# A helical minibinder against an acetolactate synthase small subunit domain

The starting design is an 85-residue minibinder that lays its second and third helices across a lysine-rich, largely helical surface. Its target is an acetolactate synthase small subunit C-terminal domain-containing protein from a marine metagenome.

Target sequence: MKKLVPVHKVADFKRDDKNVIFKEMALFKVVGNNSKKEKALKACKKYNAVILDKTNRSYVIQITALRREIDIMAKNLKKFGLVSVSRTGAVAMTRGSEVFK

Starting binder: NNLFDLEGMHLSSRAKRVIKIVDRIENIIVDIFMSIVMRIMRRAEGSERRERRAIRIIERLFEIEEYILNTLDSIGEIIVRRLNQ

Predicted complex (target, then binder):
């Protein structure tokens, strides 16, 4: 009675399935002067950005978004001093209250 | 050198004002470009072909944005250095 055995449902989801929510988390490290760092943060604002670390020359910024949005943001942030990206890969969940077997 | 790297210098009041004005203009430009990019991404949803086309357009937009920002930085730097002489 001291161990829990979780039951996991695993589903294979197609990229274009409109009944499925996809999200991915990414961490971006940007390095530069204050103007560059703040512009990087401003660009991320529309993706629920959170600052996880702050120094006088760097931010680590977390976003959660669609895979393509993270891909595009990585391209965008290059001009604002992006030096590293760490990302989880997409996670998926179906919409609605139905439980599938 | 970037205009905003000058913040560590001893700057006149007018030079500091120029830096703030350029930063404000650049922040507006970032917001405008990001809004356009988000609109393009939204219109491309649902098709891999449209997504690939949208990505190419967005990459071009980021290049244009970078050019505009770098140009503003250069103009601002010239002005600031003249005001500090």
């Amino acid at each position: 009675m001291k161990k829990l055995v979780p039951v996991h449902k695993v589903a294979d989801f197609k990229r274009d399935d409109k009944n499925v929510i996809f999200k991915e988390m990414a961490l971006f490290k940007v390095v530069g002067n204050n103007s560059k760092k703040e512009k990087a943060l401003k660009a991320c604002k529309k993706y629920n950005a959170v600052i996880l670390d702050k120094t006088n020359r760097s931010y680590v910024i977390q976003i959660t978004a669609l895979r393509r949005e993270i891909d595009i943001m990585a391209k965008n942030l290059k001009k604002f001093g992006l030096v590293s990206v760490s990302r989880t890969g997409a996670v998926a969940m179906t919409r609605g209250s139905e439980v599938f077997k | 050198n970037n205009l905003f790297d000058l913040e560590g210098m001893h700057l006149s009041s007018r030079a500091k004002r120029v830096i703030k004005i350029v930063d404000r203009i650049e922040n507006i430009i970032v917001d405008i470009f990001m809004s356009i990019v988000m609109r393009i991404m939204r219109r491309a949803e649902g098709s891999e072909r449209r997504e690939r086309r949208a990505i190419r357009i967005i990459e071009r937009l980021f290049e244009i944005e970078e050019y505009i920002l770098n140009t503003l930085d250069s103009i601002g730097e010239i002005i600031v250095r003249r005001l500090n002489q």

From helix 2, the binder's Asp23 and Glu26 form salt bridges with target Lys39, and Asp31 pairs with Lys42. Helix 3 runs along the target's Arg68, Ile72, Lys75, Asn76, Lys79 and Phe80, while helix 1 reaches Asn33 and Ser35.

All structures and effects on binding described here come from computation, not from experiment. Each variant makes one change to the parent, the best design up to that point.

## Along helix 3

Leu69Lys makes predicted affinity fall sharply. The binder's leucine rests against target Phe80, whereas the lysine variant cannot be placed on the target with confidence. A positive charge probably suits neither that aromatic ring nor the lysines around it.

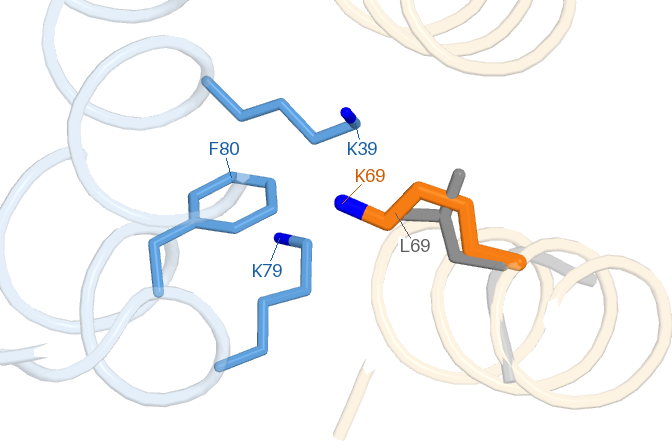
Leu69Lys, laid onto the parent's pose beside target Lys39, Lys79 and Phe80, with the old side chain gray, the new one orange and target residues blue. Here and below, any dashes link polar atoms that lie close in one sampled model; the discussion ignores those that don't recur across predictions.

With Ile55Thr, predicted affinity rises, and this variant becomes the parent. Isoleucine only grazes target Lys75, and threonine grazes both Lys75 and Arg68. A smaller, polar side chain may be more comfortable between these charged residues, though such faint contacts do not really explain the gain.

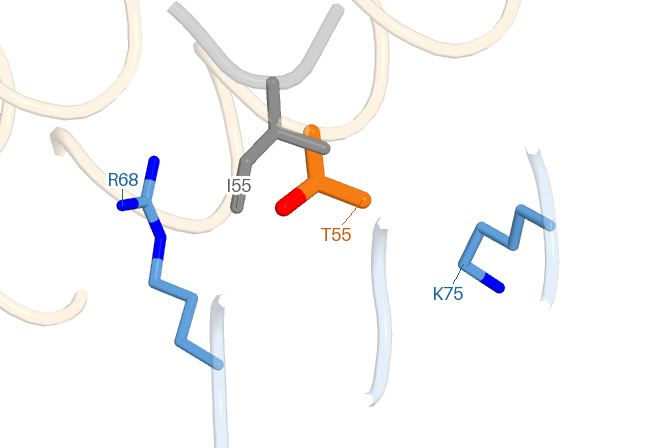
Ile55Thr with target Arg68 and Lys75.

## Helix 2 and the start of helix 3

Ser35Gly leaves predicted affinity about level, so the parent stays. The binder's serine hydrogen-bonds to target Lys46, and glycine makes no lasting contact. The bond seems to be worth little, as is common where water can take a partner's place.

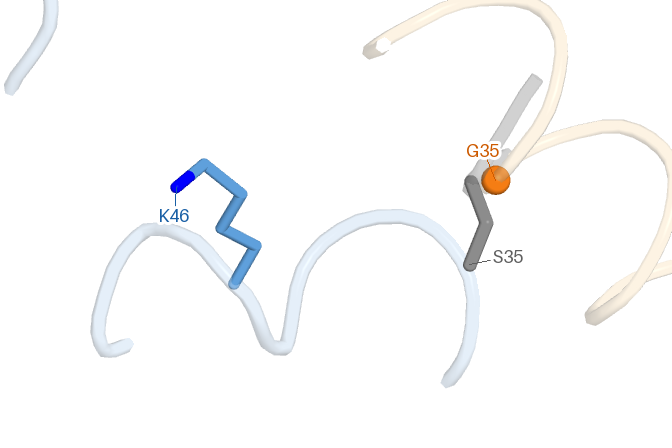
Ser35Gly with target Lys46.

Predicted affinity is essentially unchanged by Glu48Ala, and the glutamate is retained. Neither side chain holds a steady contact with the target in this comparison, so trimming this early helix 3 residue removes no evident interaction.

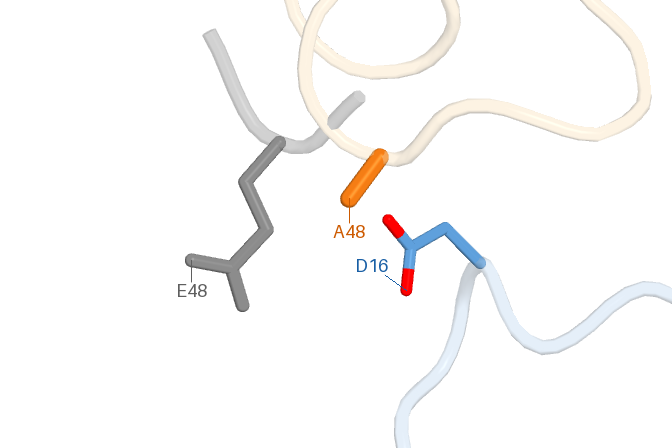
Glu48Ala with target Asp16.

## Facing target Lys75 to Phe80

Glu66Met brings a large fall in predicted affinity. Methionine lies against target Lys79 just as glutamate does, but on helix 2 the binder's Met34 loses its contact with Lys46. Although Glu66 forms no salt bridge, its negative charge may still matter so near a lysine.

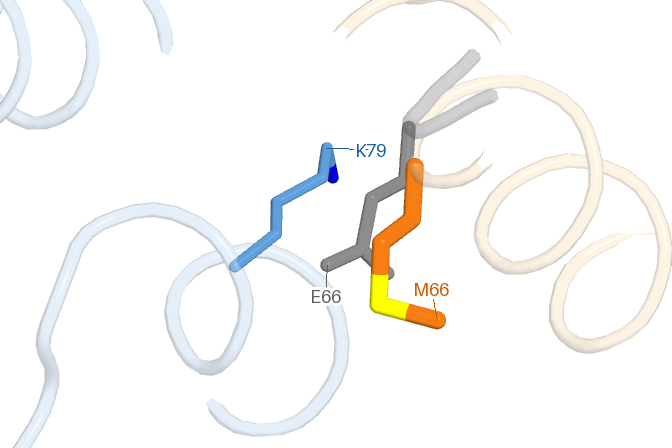
Glu66Met with target Lys79.

Phe62Leu raises predicted affinity and joins Thr55 in the new parent. Phenylalanine contacts target Ile72, Lys75 and Asn76, while leucine keeps only the last two. Elsewhere, binder Asn27 gains a hydrogen bond to Lys39, and binder Glu48 gains a salt bridge to Arg15. One reading is that the smaller side chain lets the helices settle more favorably, outweighing the lost local contact.

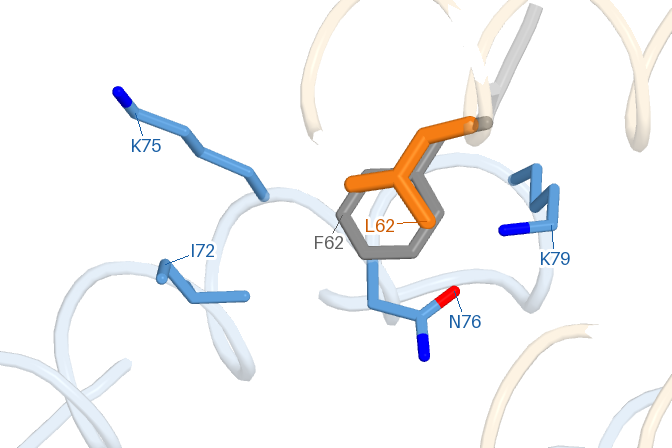
Phe62Leu with target Ile72, Lys75, Asn76 and Lys79.

Leu69Phe has little effect on predicted affinity and is not adopted. In this parent the leucine touches both Lys79 and Phe80 of the target, and phenylalanine does likewise. The binder loses the Asn27 hydrogen bond to Lys39 and the contact of Val30 with Phe80. The site apparently accepts a larger hydrophobic group without rewarding it.

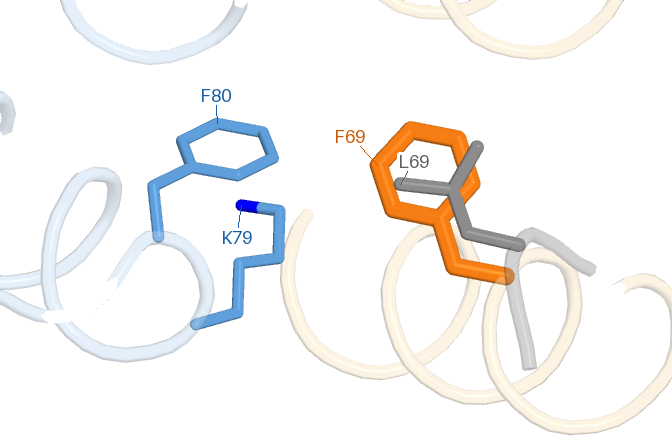
Leu69Phe with target Lys79 and Phe80.

After Glu65Ala, predicted affinity falls steeply. The glutamate lies along target Lys79 and forms a salt bridge with it, and the alanine variant has no reliable bound arrangement. This suggests that the pair anchors helix 3, although alanine removes charge and reach together, so their contributions cannot be separated.

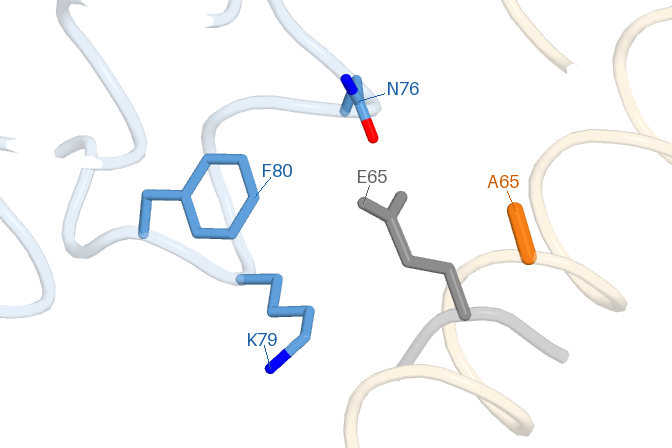
Glu65Ala with target Asn76, Lys79 and Phe80.

## The two ends of the helix 3 contact

Predicted affinity holds steady with Glu51Gln, leaving the parent as it is. Binder Glu51 forms a salt bridge with target Arg68 in the starting design, but by now it merely rests against that residue. Glutamine, similar in shape but neutral, does the same, so the charge appears dispensable here.

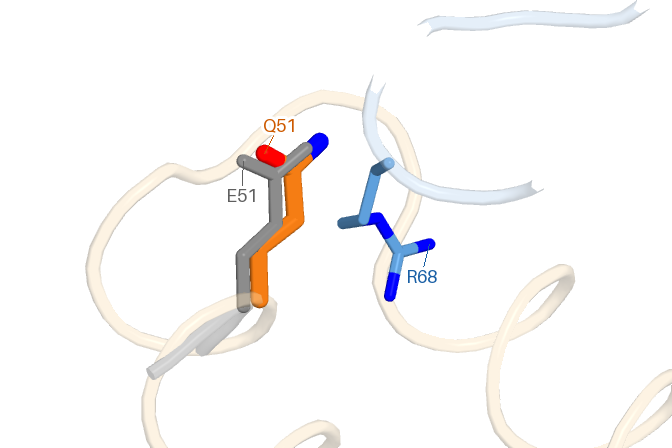
Glu51Gln with target Arg68.

Leu69Val causes predicted affinity to fall a long way. Where leucine sits against target Lys79 and Phe80, valine only brushes Lys36 and Lys79. The binder's Asn27 loses contact with Lys42, and its Val30 with Lys39 and Lys42, while its Asn2 and Phe4 pick up contacts with Lys36 and Asn33, respectively. Valine seems too short to reach Phe80, allowing the binder to shift. Together with the lysine and phenylalanine results, this points to a need for a hydrophobic side chain at least as large as leucine.

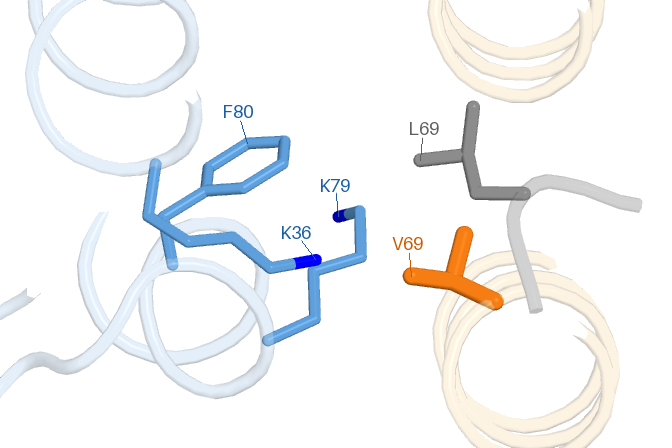
Leu69Val with target Lys36, Lys79 and Phe80.

For Glu66Leu, the fall in predicted affinity is also large. Glutamate rests on target Lys79, but with leucine the binder's placement becomes uncertain. As with methionine, a nonpolar side chain appears to be a poor substitute for the acid.

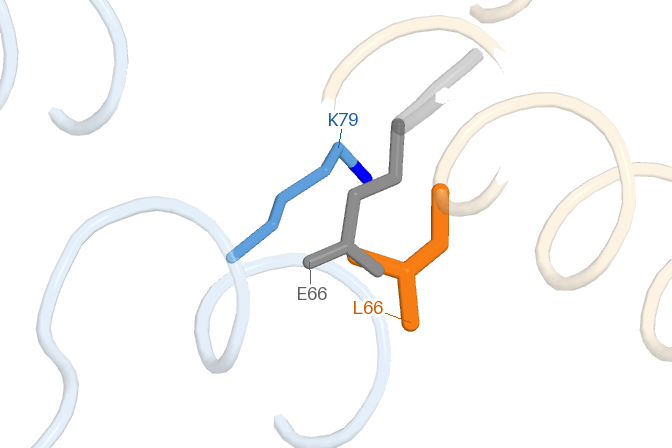
Glu66Leu with target Lys79.

## Around the rim

Ala44Asp, late in helix 2, makes no appreciable difference to predicted affinity and is not kept. Alanine lightly touches target Arg68, yet aspartate finds no steady partner despite its complementary charge. The salt bridge from binder Glu48 to Arg15 also disappears, at no evident cost.

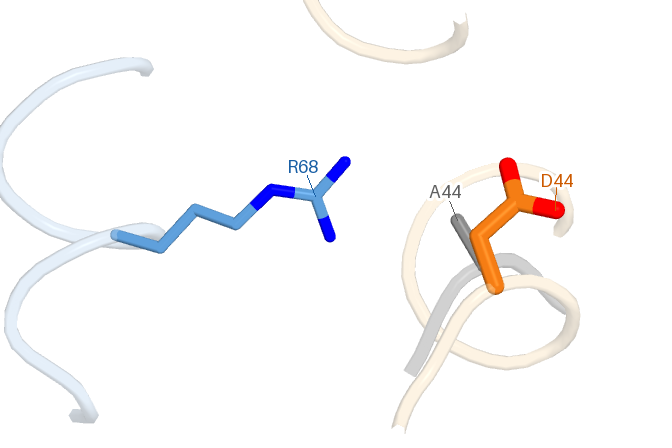
Ala44Asp with target Arg68.

Under Glu59Asp, predicted affinity stays much the same, and Glu59 remains. The shorter acid keeps the salt bridge to target Lys75 but no longer lies along its side chain, and the Glu48 link to Arg15 is again absent. A flexible lysine can presumably meet either acid.

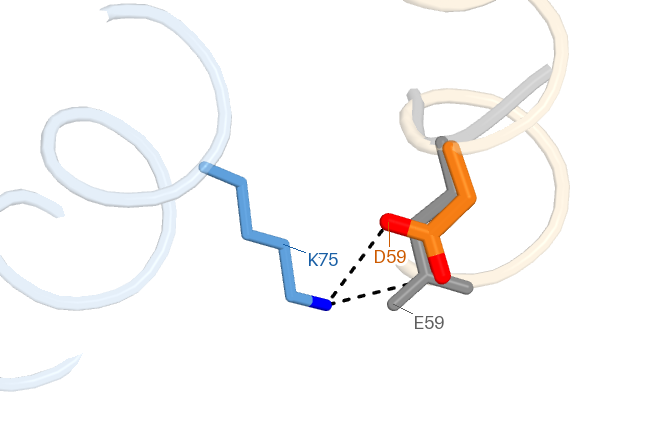
Glu59Asp with target Lys75.

Asn2Lys neither raises nor lowers predicted affinity appreciably, so the parent stands. In the binder's N-terminal loop, asparagine skims target Asn33 and Lys36, while lysine makes no stable contact. The Glu48 bridge to Arg15 drops out here too, which suggests that it contributes little.

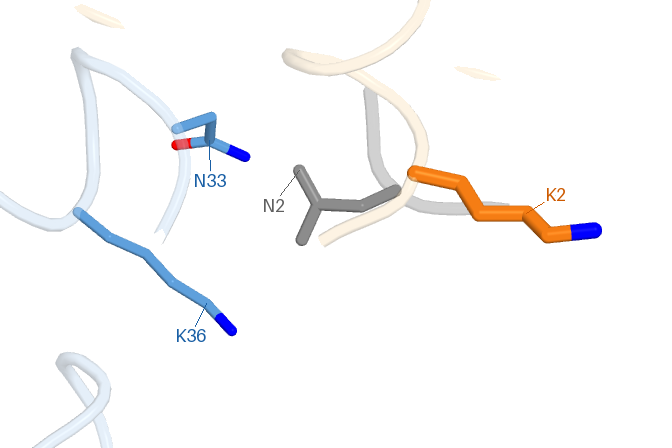
Asn2Lys with target Asn33 and Lys36.

## Helix 3 opposite target Lys79 and Arg68

Glu66Tyr sends predicted affinity far down. Tyrosine preserves the contact with target Lys79, but binder Asn27 loses its hydrogen bond to Lys39. That bond also vanishes with Leu69Phe at no clear cost, so it is an unlikely explanation. What methionine, leucine and tyrosine share is their lack of negative charge, which is the more plausible cause.

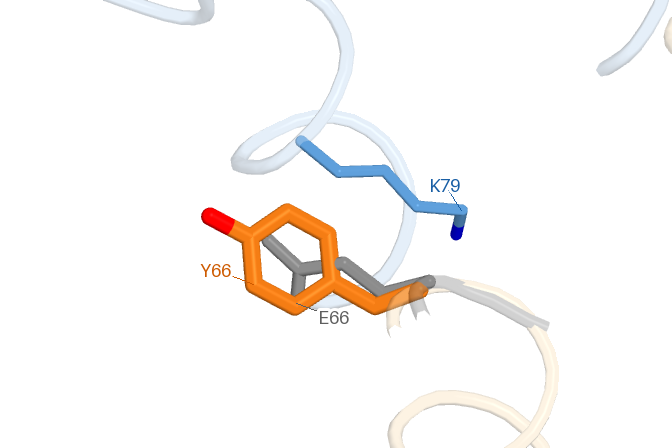
Glu66Tyr with target Lys79.

Ala54Glu leaves predicted affinity roughly where it is and is not carried forward. Alanine makes only glancing contact with target Arg68, whereas glutamate forms a salt bridge with it. An exposed ion pair may only just repay the cost of shedding water and restraining two flexible side chains.

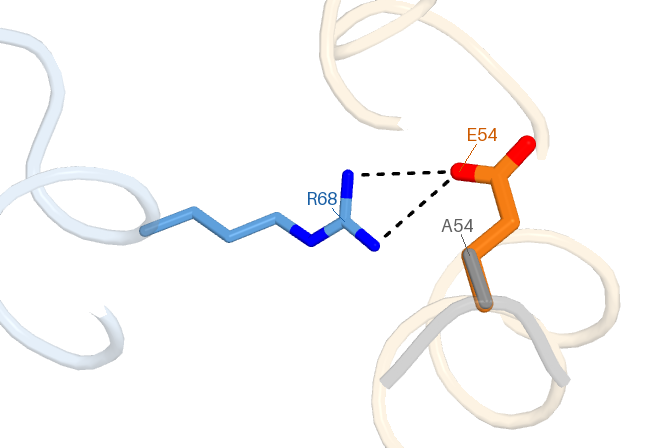
Ala54Glu with target Arg68.

## What the target wants

The best design carries Ile55Thr and Phe62Leu. Its interface is modelled with confidence, and its predicted affinity is far above that of the starting design.

Final binder: NNLFDLEGMHLSSRAKRVIKIVDRIENIIVDIFMSIVMRIMRRAEGSERRERRATRIIERLLEIEEYILNTLDSIGEIIVRRLNQ

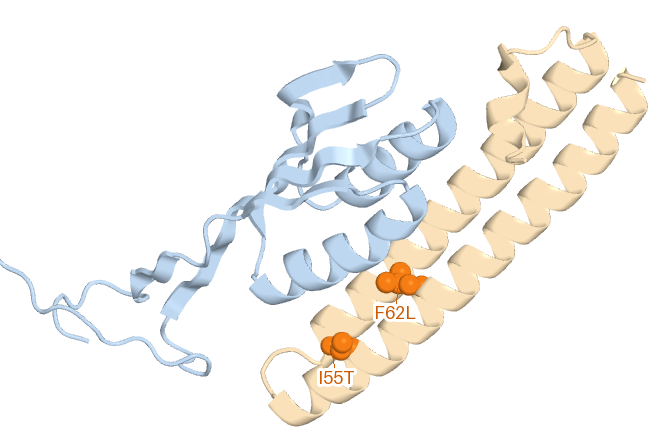
The final complex, with the target pale blue, the binder pale orange and the side chains changed by Ile55Thr and Phe62Leu as orange spheres.

The predictions favor, above all, a close match to target Lys79 and Phe80. That means glutamate at binder positions 65 and 66, and leucine or phenylalanine at 69. They disfavor alanine at 65, the uncharged methionine, leucine and tyrosine at 66, and a short or positively charged side chain at 69. Earlier along helix 3, they prefer smaller residues: leucine over phenylalanine at 62 and threonine over isoleucine at 55. Either acid serves at 59, opposite target Lys75.

On helix 2, the modelled interface retains Asp23, Glu26 and Asp31 against target Lys39 and Lys42, along with hydrophobic contacts from Val30, Met34, Met38 and Met41, though no variant tests these. The changes at binder positions 2, 35, 44, 48, 51 and 54 matter little. Adding acids around target Arg68 brings no predicted gain, whereas keeping those beside Lys79 appears essential.